Student: The target is cyanophycinase from Sphingopyxis: MSARPGPLFVIGGHEDKEGGRKILGAIAAELGEGTLVVATIASAKRDGYFEAYCKGFAPLGVGRLVELYLDDRDQAGDPARARMIDQAGGIFFTGGDQSRLMTLIKDTPIDTAVRALHERGGLVAGTSAGASAQGETMLVGGGGEETPRIGDIKLAPGLGLIPDSIIDQHFAERGRIGRLVGAVAHCPRCLGIGIDEDTALRIEAGTARVIGSGGVTIVDASRAIHSNAAGATPAATVSLHGATLHALGEGDRFDLTARIPGAD

The starting nanobody, numbered sequentially along its chain, is: QVQLQESGGGLVQAGGSLRLSCAASGSTSGINAMGWYRQAPGKQREFVAISMRLTIAYAGSVKGRFTISRDNAKNTVYLQMNSLEPEDTAVYYCNVATRFREYWGQGTQVTVSA

Backbone model:
Amino acid sequence: MSARPGPLFVIGGHEDKEGGRKILGAIAAELGEGTLVVATIASAKRDGYFEAYCKGFAPLGVGRLVELYLDDRDQAGDPARARMIDQAGGIFFTGGDQSRLMTLIKDTPIDTAVRALHERGGLVAGTSAGASAQGETMLVGGGGEETPRIGDIKLAPGLGLIPDSIIDQHFAERGRIGRLVGAVAHCPRCLGIGIDEDTALRIEAGTARVIGSGGVTIVDASRAIHSNAAGATPAATVSLHGATLHALGEGDRFDLTARIPGAD
Amino acid sequence: QVQLQESGGGLVQAGGSLRLSCAASGSTSGINAMGWYRQAPGKQREFVAISMRLTIAYAGSVKGRFTISRDNAKNTVYLQMNSLEPEDTAVYYCNVATRFREYWGQGTQVTVSA
């Protein structure tokens, strides 16, 4: 019996596609002989992203990739597109704009098909925008390097594959700790997860493991004693007291429910 | 190890056709993908086409004009190039991918005259 939910790969962006390919290699190994749907939906135009992943996966033994692209939300209702996912072993969301991605697919047959794929043991992966979309709540506003202000933090629903989470990407490279703290101040129940470039969390059965050359920063406000997000004006600087921070490196584990880290 | 032998390049007038071939020999049982790249003078090498076990992909600039195909019995990949334009002038390289290794041919010159 027991179909178990499949693995999630949450990738911070700019994953290696030409050298060691550690993250893509892990995806290929778990995909096996299945078809990989490459969802290029987050991009406003088809500018070679599908072909880049064909090249990246070619030496890793992946034999079938198909591109899923949508010009508009009406196309997300096309049964043929949902069938691509129904027949797949995995789906890979490419980078771009997570707001575009979710506007086009949320509450459509595509959204339903992705959840069903995950629930039956299929692989879901996403990089940059595609990483952010896997969380319950997406951070869609706020610059990384500016002082985080209440009004600059914008949140929207994601795919909801990772409960109680906000995922940020290109994290260290774009100085995004401030906006992640701001996002968690707005949603203290949410676990803030910042993922560096060429780095991923592999998540299965509520346990995350770090793969890649950078790190993952966790902001846990479950024991915070103060957040000003509910009462402050939009111009106010974010104030959050008593959050726990974890810095995780390759091989480290994190229990997403208990919120406990472990070393390999 | 995999050895690659390319053929089929040459000089052709604009609008014409050429068919490139690349035969792989040696340890060929691990081949996952065979493809073509090209490099024009003064430019970076660019992707043209790839044939994986169940996937074929083309660069946008050649879609509809070029067709990649394989003869698995001969471990040979072909590139049928139709409606050639002067901008297609380049050295064309065969690429073969096995698990964690890539092999490249020596290149064959294609010249398209106006």
């Amino acid at each position: 019996m027991s179909a178990r939910p499949g693995p999630l790969f949450v990738i911070g962006g700019h994953e290696d596609k030409e050298g060691g390919r550690k993250i893509l290699g892990a995806i290929a190994a778990e995909l096996g002989e299945g078809t990989l749907v490459v969802a290029t939906i987050a991009s406003a135009k088809r500018d070679g992203y599908f072909e880049a992943y064909c090249k990246g996966f070619a030496p890793l033994g992946v034999g079938r990739l198909v591109e899923l692209y949508l010009d508009d939300r009406d196309q997300a209702g096309d049964p043929a597109r949902a069938r691509m996912i129904d027949q797949a072993g995995g789906i890979f969301f490419t980078g771009g704009d997570q707001s575009r991605l979710m506007t086009l697919i949320k509450d459509t047959p595509i959204d339903t098909a992705v959840r069903a794929l995950h629930e039956r043991g299929g692989l879901v992966a996403g990089t940059s925008a595609g990483a952010s979309a896997q969380g319950e709540t997406m951070l869609v506003g706020g610059g990384g390097e500016e002082t985080p202000r209440i009004g600059d933090i914008k949140l929207a629903p994601g795919l909801g594959l990772i409960p109680d989470s906000i995922i940020d990407q290109h994290f260290a490279e774009r100085g995004r700790i401030g906006r992640l703290v701001g996002a968690v101040a707005h949603c203290p129940r949410c676990l803030g997860i910042g993922i560096d470039e060429d780095t991923a969390l592999r998540i299965e059965a509520g346990t995350a493991r770090v793969i890649g050359s950078g790190g993952v920063t966790i902001v846990d406000a479950s024991r915070a004693i103060h957040s000003n997000a509910a009462g402050a004006t939009p111009a106010a600087t974010v104030s959050l007291h008593g959050a726990t921070l974890h810095a995780l490196g390759e091989g480290d584990r994190f229990d997403l429910t208990a919120r406990i880290p472990g070393a390999d | 190890q995999v050895q690659l032998q390319e053929s089929g390049g040459g000089l052709v007038q604009a609008g014409g056709s050429l068919r490139l071939s690349c035969a792989a020999s040696g340890s060929t049982s691990g081949i996952n993908a065979m493809g073509w790249y090209r490099q024009a003078p003064g430019k970076q090498r660019e992707f043209v086409a790839i044939s994986m076990r169940l996937t074929i992909a083309y660069a946008g600039s050649v879609k509809g004009r070029f067709t990649i195909s394989r003869d698995n019995a001969k471990n040979t990949v072909y590139l049928q190039m139709n409606s050639l334009e002067p901008e297609d002038t380049a050295v064309y390289y065969c690429n073969v991918a096995t698990r964690f290794r890539e092999y490249w041919g020596q290149g064959t010159q294609v010249t398209v005259s106006a």

Tutor: All structures here are computed rather than measured, as is every verdict on whether a change strengthens, weakens or maintains binding.

Student: What happens with tyrosine in place of the binder's Leu54, in CDR2?

Tutor: Leu54 rests against the target's Arg64 and shares a backbone hydrogen bond with its Gly63. The substitution is predicted to be helpful, so this candidate becomes the reference, the design to beat. Tyrosine keeps both contacts and also packs against Gly63. Its flat ring probably covers this exposed stretch better.

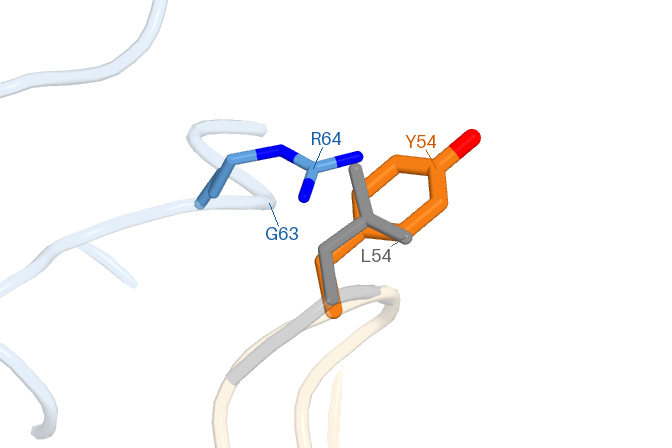
Tyrosine in place of Leu54 beside target Gly63 and Arg64, with the old side chain gray, the new one orange and the target blue. Dashes in these pictures mark polar contacts in a single prediction; the discussion ignores those that don't recur across predictions.

Student: And valine in place of the neighboring Thr55?

Tutor: Thr55 hydrogen-bonds to the backbone of target Leu65. Predicted affinity is far lower, and no reliable binding arrangement emerges. Valine has nearly threonine's shape but no hydroxyl, which suggests that this hydrogen bond matters.

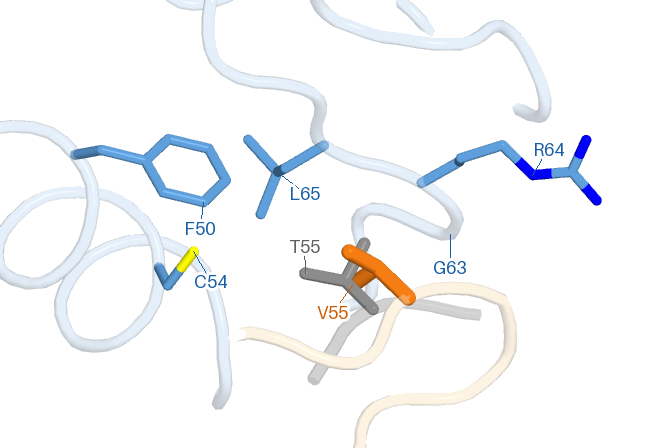
Valine in place of Thr55, with target Gly63, Arg64 and Leu65.

Student: What about leucine in place of Met52, alanine in place of Ile56 and serine in place of Arg101, together?

Tutor: In CDR2, Met52 lies against the target's Cys54, Ala58 and Leu65, while Ile56 has no consistent contact. Arg101, in CDR3, grazes target Pro59. This candidate ranks higher and becomes the reference, carrying all three forward.

Leu52 packs on target Ala58 and Gly63, while Ala56 and Ser101 make no lasting contact. The binder's Ala33, Ile50 and Ala57 gain contacts with the target helix at Ala58, Lys55 and Glu51, respectively. Meanwhile, binder Ala97 leaves Ala58, and Phe100 loses its backbone bond to Pro59. The binder may sit better along the helix, but no single substitution can take the credit.

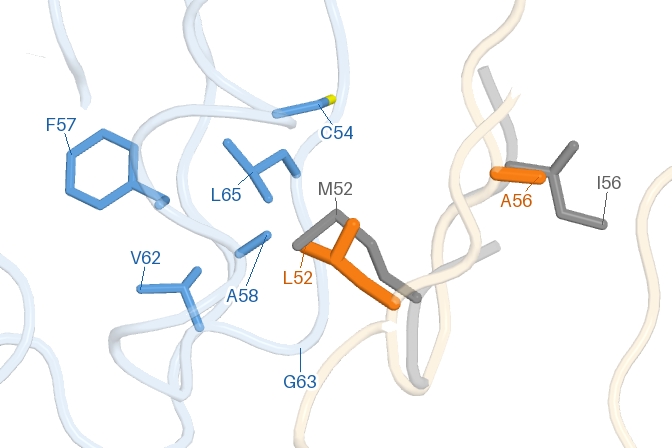
Leucine in place of Met52 and alanine in place of Ile56, with target Cys54, Ala58, Gly63 and Leu65.

Student: How does isoleucine in place of the new Leu52 fare?

Tutor: Leu52 sits against target Ala58 and Gly63. This candidate is expected to be a much weaker binder. Isoleucine keeps both contacts and adds target Cys54, while binder Asn32 and Thr55 also gain packing, so the contacts don't explain the loss. Branching next to the backbone may suit this site poorly.

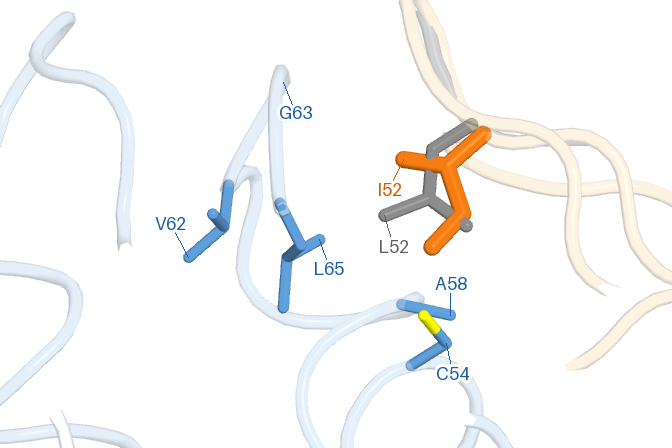
Isoleucine in place of Leu52, with target Cys54, Ala58 and Gly63.

Student: What does arginine in place of the binder's Tyr58 do?

Tutor: That CDR2 tyrosine only brushes target Glu51. The substitution is predicted to be harmful. Despite its opposite charge, arginine also just brushes Glu51, and binder Ile50 loses contact with target Lys55. Tyrosine may help indirectly, by supporting nearby binder residues.

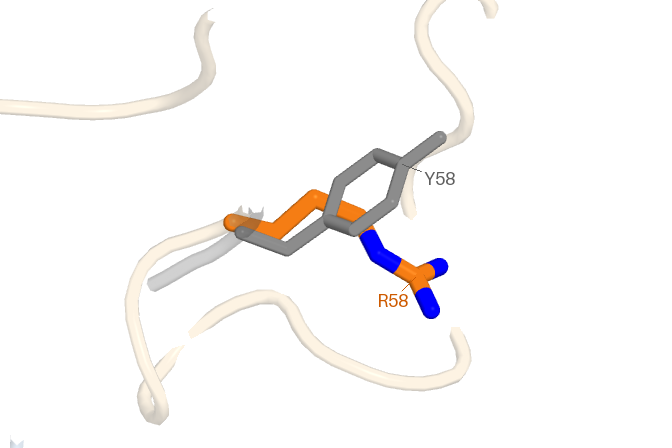
Arginine in place of Tyr58, with no target residue near enough to show.

Student: Suppose we combine lysine in place of Arg53, glycine in place of Tyr54 and aspartate in place of Phe100?

Tutor: In the reference, Arg53 packs on target Gly63, Tyr54 bonds to Gly63 and covers it and Arg64, and Phe100 has no stable contact. The combination is predicted to destabilize the complex severely.

Lys53 forms a salt bridge with target Glu33 and a backbone bond with Gly63. Gly54 has only a backbone bond to Arg64, Asp100 skims target Pro59, and binder Ile50 leaves target Lys55. Losing the ring and loosening the backbone at 54 is a plausible cause, though the three effects can't be separated.

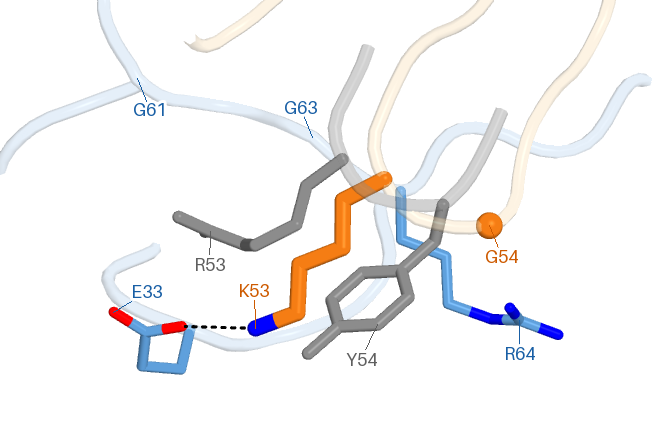
Lysine in place of Arg53 and glycine in place of Tyr54, with target Glu33, Gly63 and Arg64.

Student: And tyrosine in place of Ile50, in CDR2?

Tutor: Ile50 leans on target Lys55. The candidate ranks far lower. Tyrosine keeps that contact and reaches target Ala58, and binder Arg99 gains a backbone bond to target Pro59. Those gains don't account for the result, but a bulky ring may fit awkwardly against the helix.

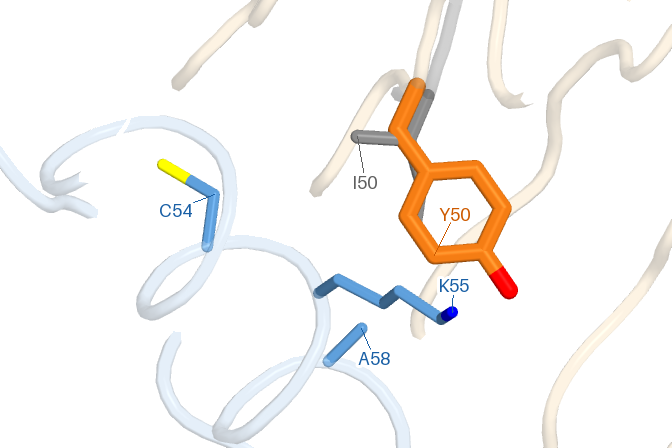
Tyrosine in place of Ile50, with target Cys54, Lys55 and Ala58.

Student: What about threonine in place of Asn32, in CDR1?

Tutor: Asn32 touches target Gly61. The substitution is predicted to be harmless but no improvement, so asparagine stays. Threonine keeps that contact, packs on target Pro59 and hydrogen-bonds to the backbone of Ala58. Either small polar side chain seems to suit the end of the helix.

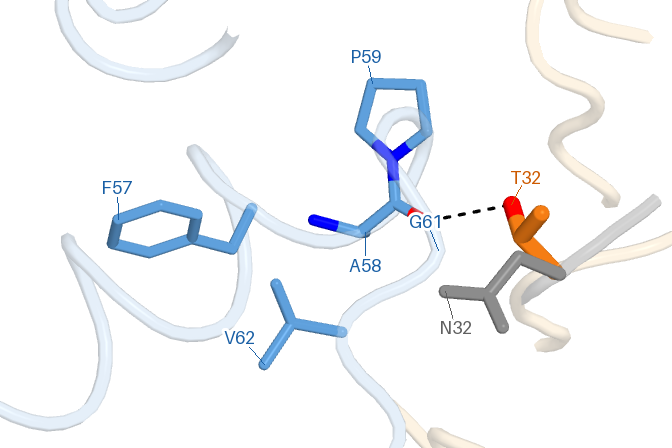
Threonine in place of Asn32, with target Ala58, Pro59 and Gly61.

Student: What comes of leucine in place of Ile50, leucine in place of Arg53 and histidine in place of Tyr54?

Tutor: The original residues contact the target at Lys55, at Gly63, and at Gly63 and Arg64, respectively. Predicted affinity is much lower. Leu50 adds target Cys54, His54 keeps tyrosine's contacts, and binder Asn32 gains target Ala58, but Leu53 hardly reaches Gly63. That slackened packing may contribute, although the blame can't be assigned to one substitution.

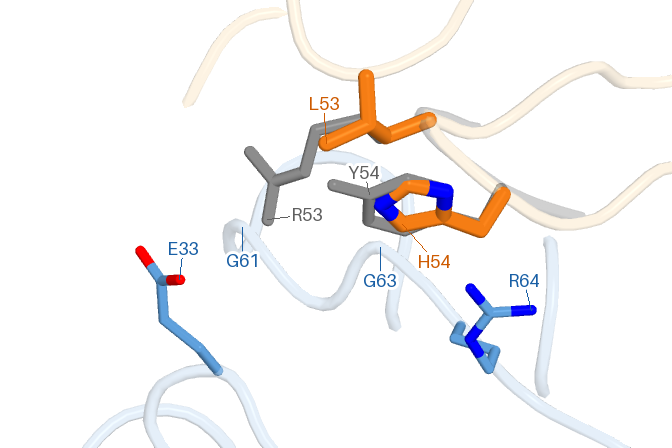
Histidine in place of Tyr54 and leucine in place of Arg53, with target Glu33, Gly63 and Arg64.

Student: How about histidine in place of Ala97, in CDR3?

Tutor: Ala97 touches only Pro59 on the target. Histidine is predicted to stabilize the complex, and this candidate becomes the reference. The ring packs against both Pro59 and Ala58, probably filling space that alanine's methyl group leaves open.

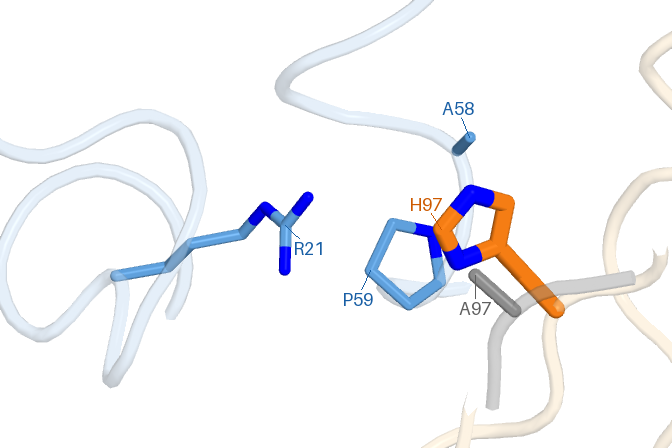
Histidine in place of Ala97, with target Arg21, Ala58 and Pro59.

Student: And glutamine in place of Arg53?

Tutor: In this reference, Arg53 forms a salt bridge with target Glu33 and packs on Gly63. Predicted affinity is about the same, and arginine stays. Glutamine loses the bridge but keeps the packing, while binder Thr55 gains packing on target Leu65. The charge appears dispensable, perhaps because an exposed salt bridge competes with water.

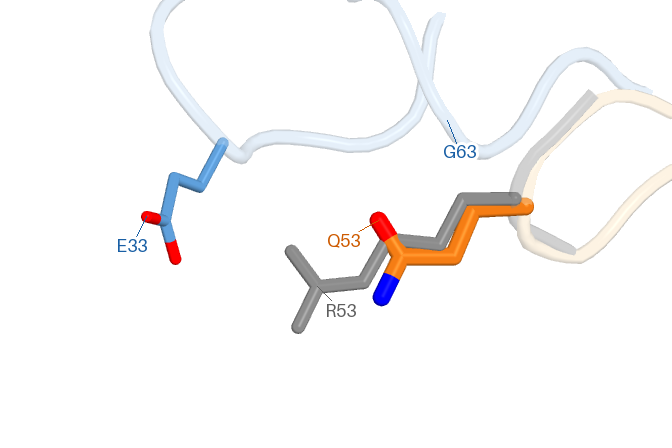
Glutamine in place of Arg53, with target Glu33 and Gly63.

Student: What does isoleucine in place of Leu52 do now that His97 is present?

Tutor: Here Leu52 packs on target Ala58 alone. Once again, the candidate ranks far lower. Isoleucine adds target Cys54, but binder Ile50 loses target Lys55. The same result in two backgrounds suggests that shape matters here, beyond hydrophobicity.

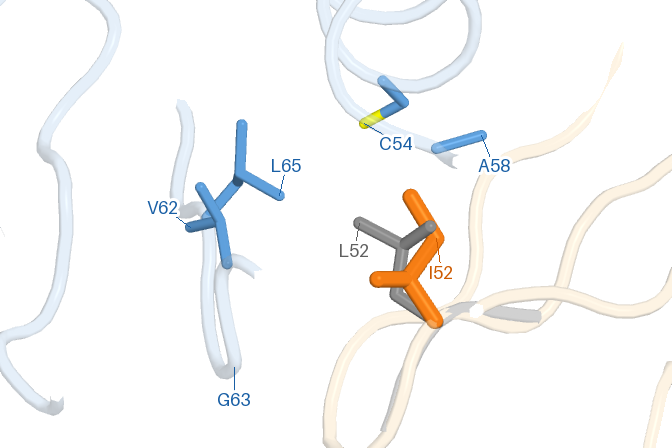
Isoleucine in place of Leu52, with target Cys54 and Ala58.

Student: What about tyrosine in place of Arg53?

Tutor: Arg53 has its contacts with target Glu33 and Gly63. This candidate is expected to be a weaker binder. Tyrosine loses the salt bridge and scarcely meets Gly63. Since glutamine manages without the bridge, the lost packing is the likelier cause.

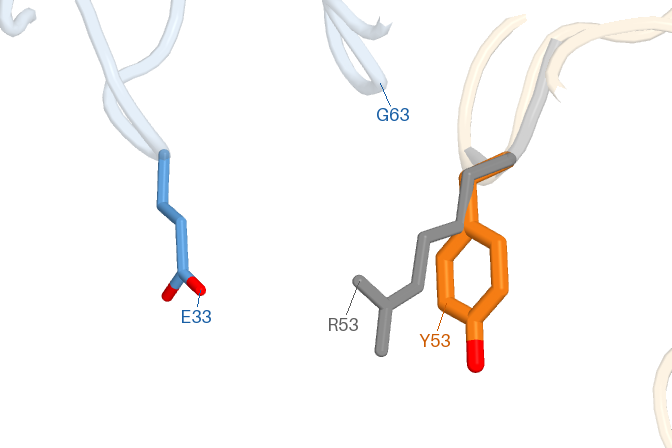
Tyrosine in place of Arg53, with target Glu33 and Gly63.

Student: And tryptophan in place of Leu52?

Tutor: Leu52 rests on target Ala58. The substitution is predicted to be very harmful, and the binder has no dependable modelled position on the target. The double ring is probably too large for a site that accommodates leucine or methionine.

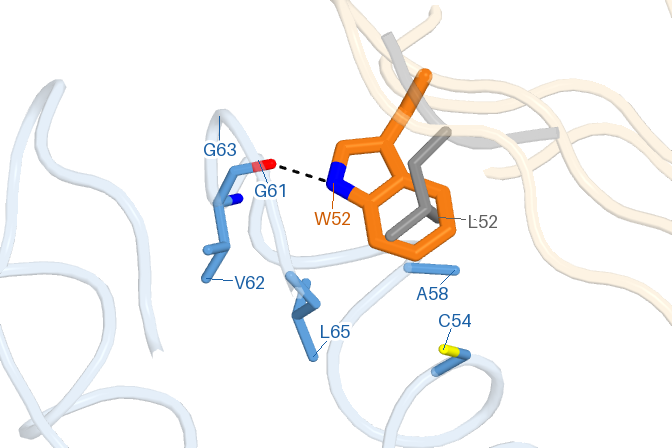
Tryptophan in place of Leu52, with target Cys54, Ala58, Gly63 and Leu65.

Student: How does glycine in place of the binder's Ala33 fare?

Tutor: This CDR1 alanine also packs on target Ala58. The candidate ranks lower. Glycine makes only slight contact, and binder Asn32 gives up its packing and hydrogen bond with target Pro59, bonding to the Ala58 backbone instead. The methyl group likely fills a small gap and steadies the loop.

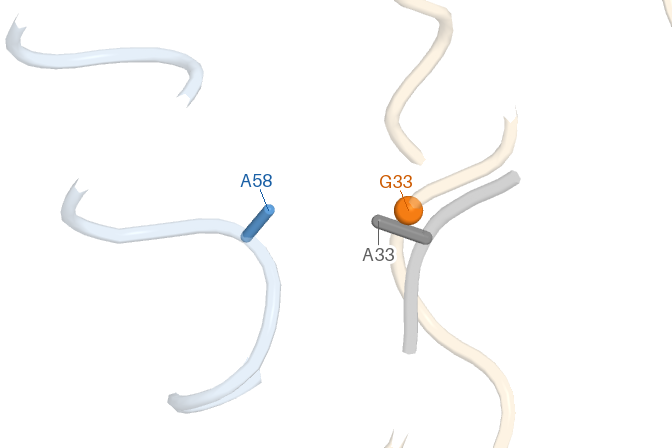
Glycine in place of Ala33, with target Ala58.

Student: What about lysine in place of the binder's Tyr58?

Tutor: Tyr58 has just a glancing contact with target Glu51. Lysine is predicted to destabilize the complex. It gets no better hold on Glu51, and although binder Thr55 gains packing on target Leu65, the framework's Lys63 loses its salt bridge to Glu51. As with arginine, removing tyrosine seems to disturb other contacts without supplying a useful charge pair.

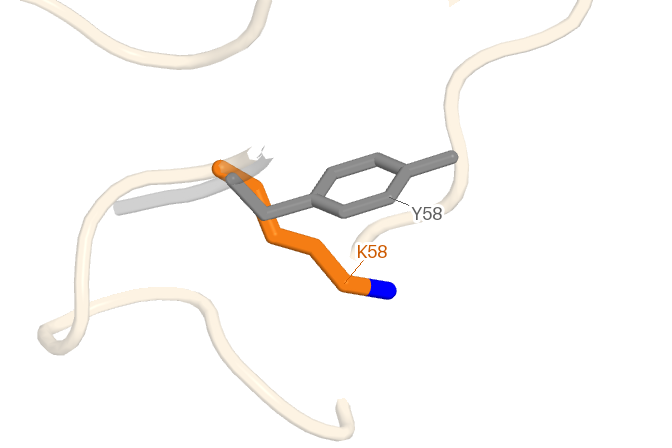
Lysine in place of Tyr58, with no target residue near enough to show.

Student: Which design is best overall?

Tutor: The reference carrying Leu52, Tyr54, Ala56, His97 and Ser101. It ranks far higher than the start, and its interface is predicted with confidence: QVQLQESGGGLVQAGGSLRLSCAASGSTSGINAMGWYRQAPGKQREFVAISLRYTAAYAGSVKGRFTISRDNAKNTVYLQMNSLEPEDTAVYYCNVHTRFSEYWGQGTQVTVSA

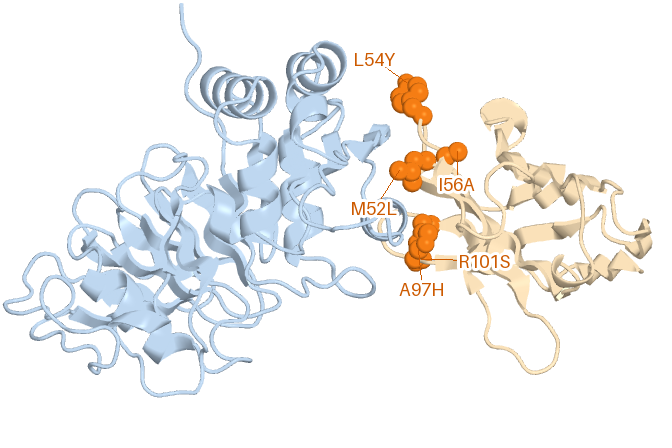
The final complex, with the target pale blue, the binder pale orange and the side chains that differ from the start as orange spheres.

Student: So what does this target want from a binder?

Tutor: The predictions favor a close fit along the target's helix from Glu51 to Ala58, and the loop and strand that follow. Around target Ala58 and Pro59, they favor binder Ala33, Leu52 and His97, with a small polar residue at 32. Along the helix, binder Phe47, Ile50 and Ala57 supply packing, and Lys63 pairs with target Glu51.

Against the target's Gly63 to Leu65, they favor backbone hydrogen bonds, tyrosine at binder position 54 and threonine's hydroxyl at 55. At 53, arginine or glutamine serves, apparently because each can lie against Gly63.

They disfavor, on the binder, isoleucine or tryptophan at 52, tyrosine at 50 or 53, valine at 55, glycine at 33 and a positive charge replacing Tyr58. Extra contacts alone are a poor guide, since several candidates gain them and still have lower predicted affinity.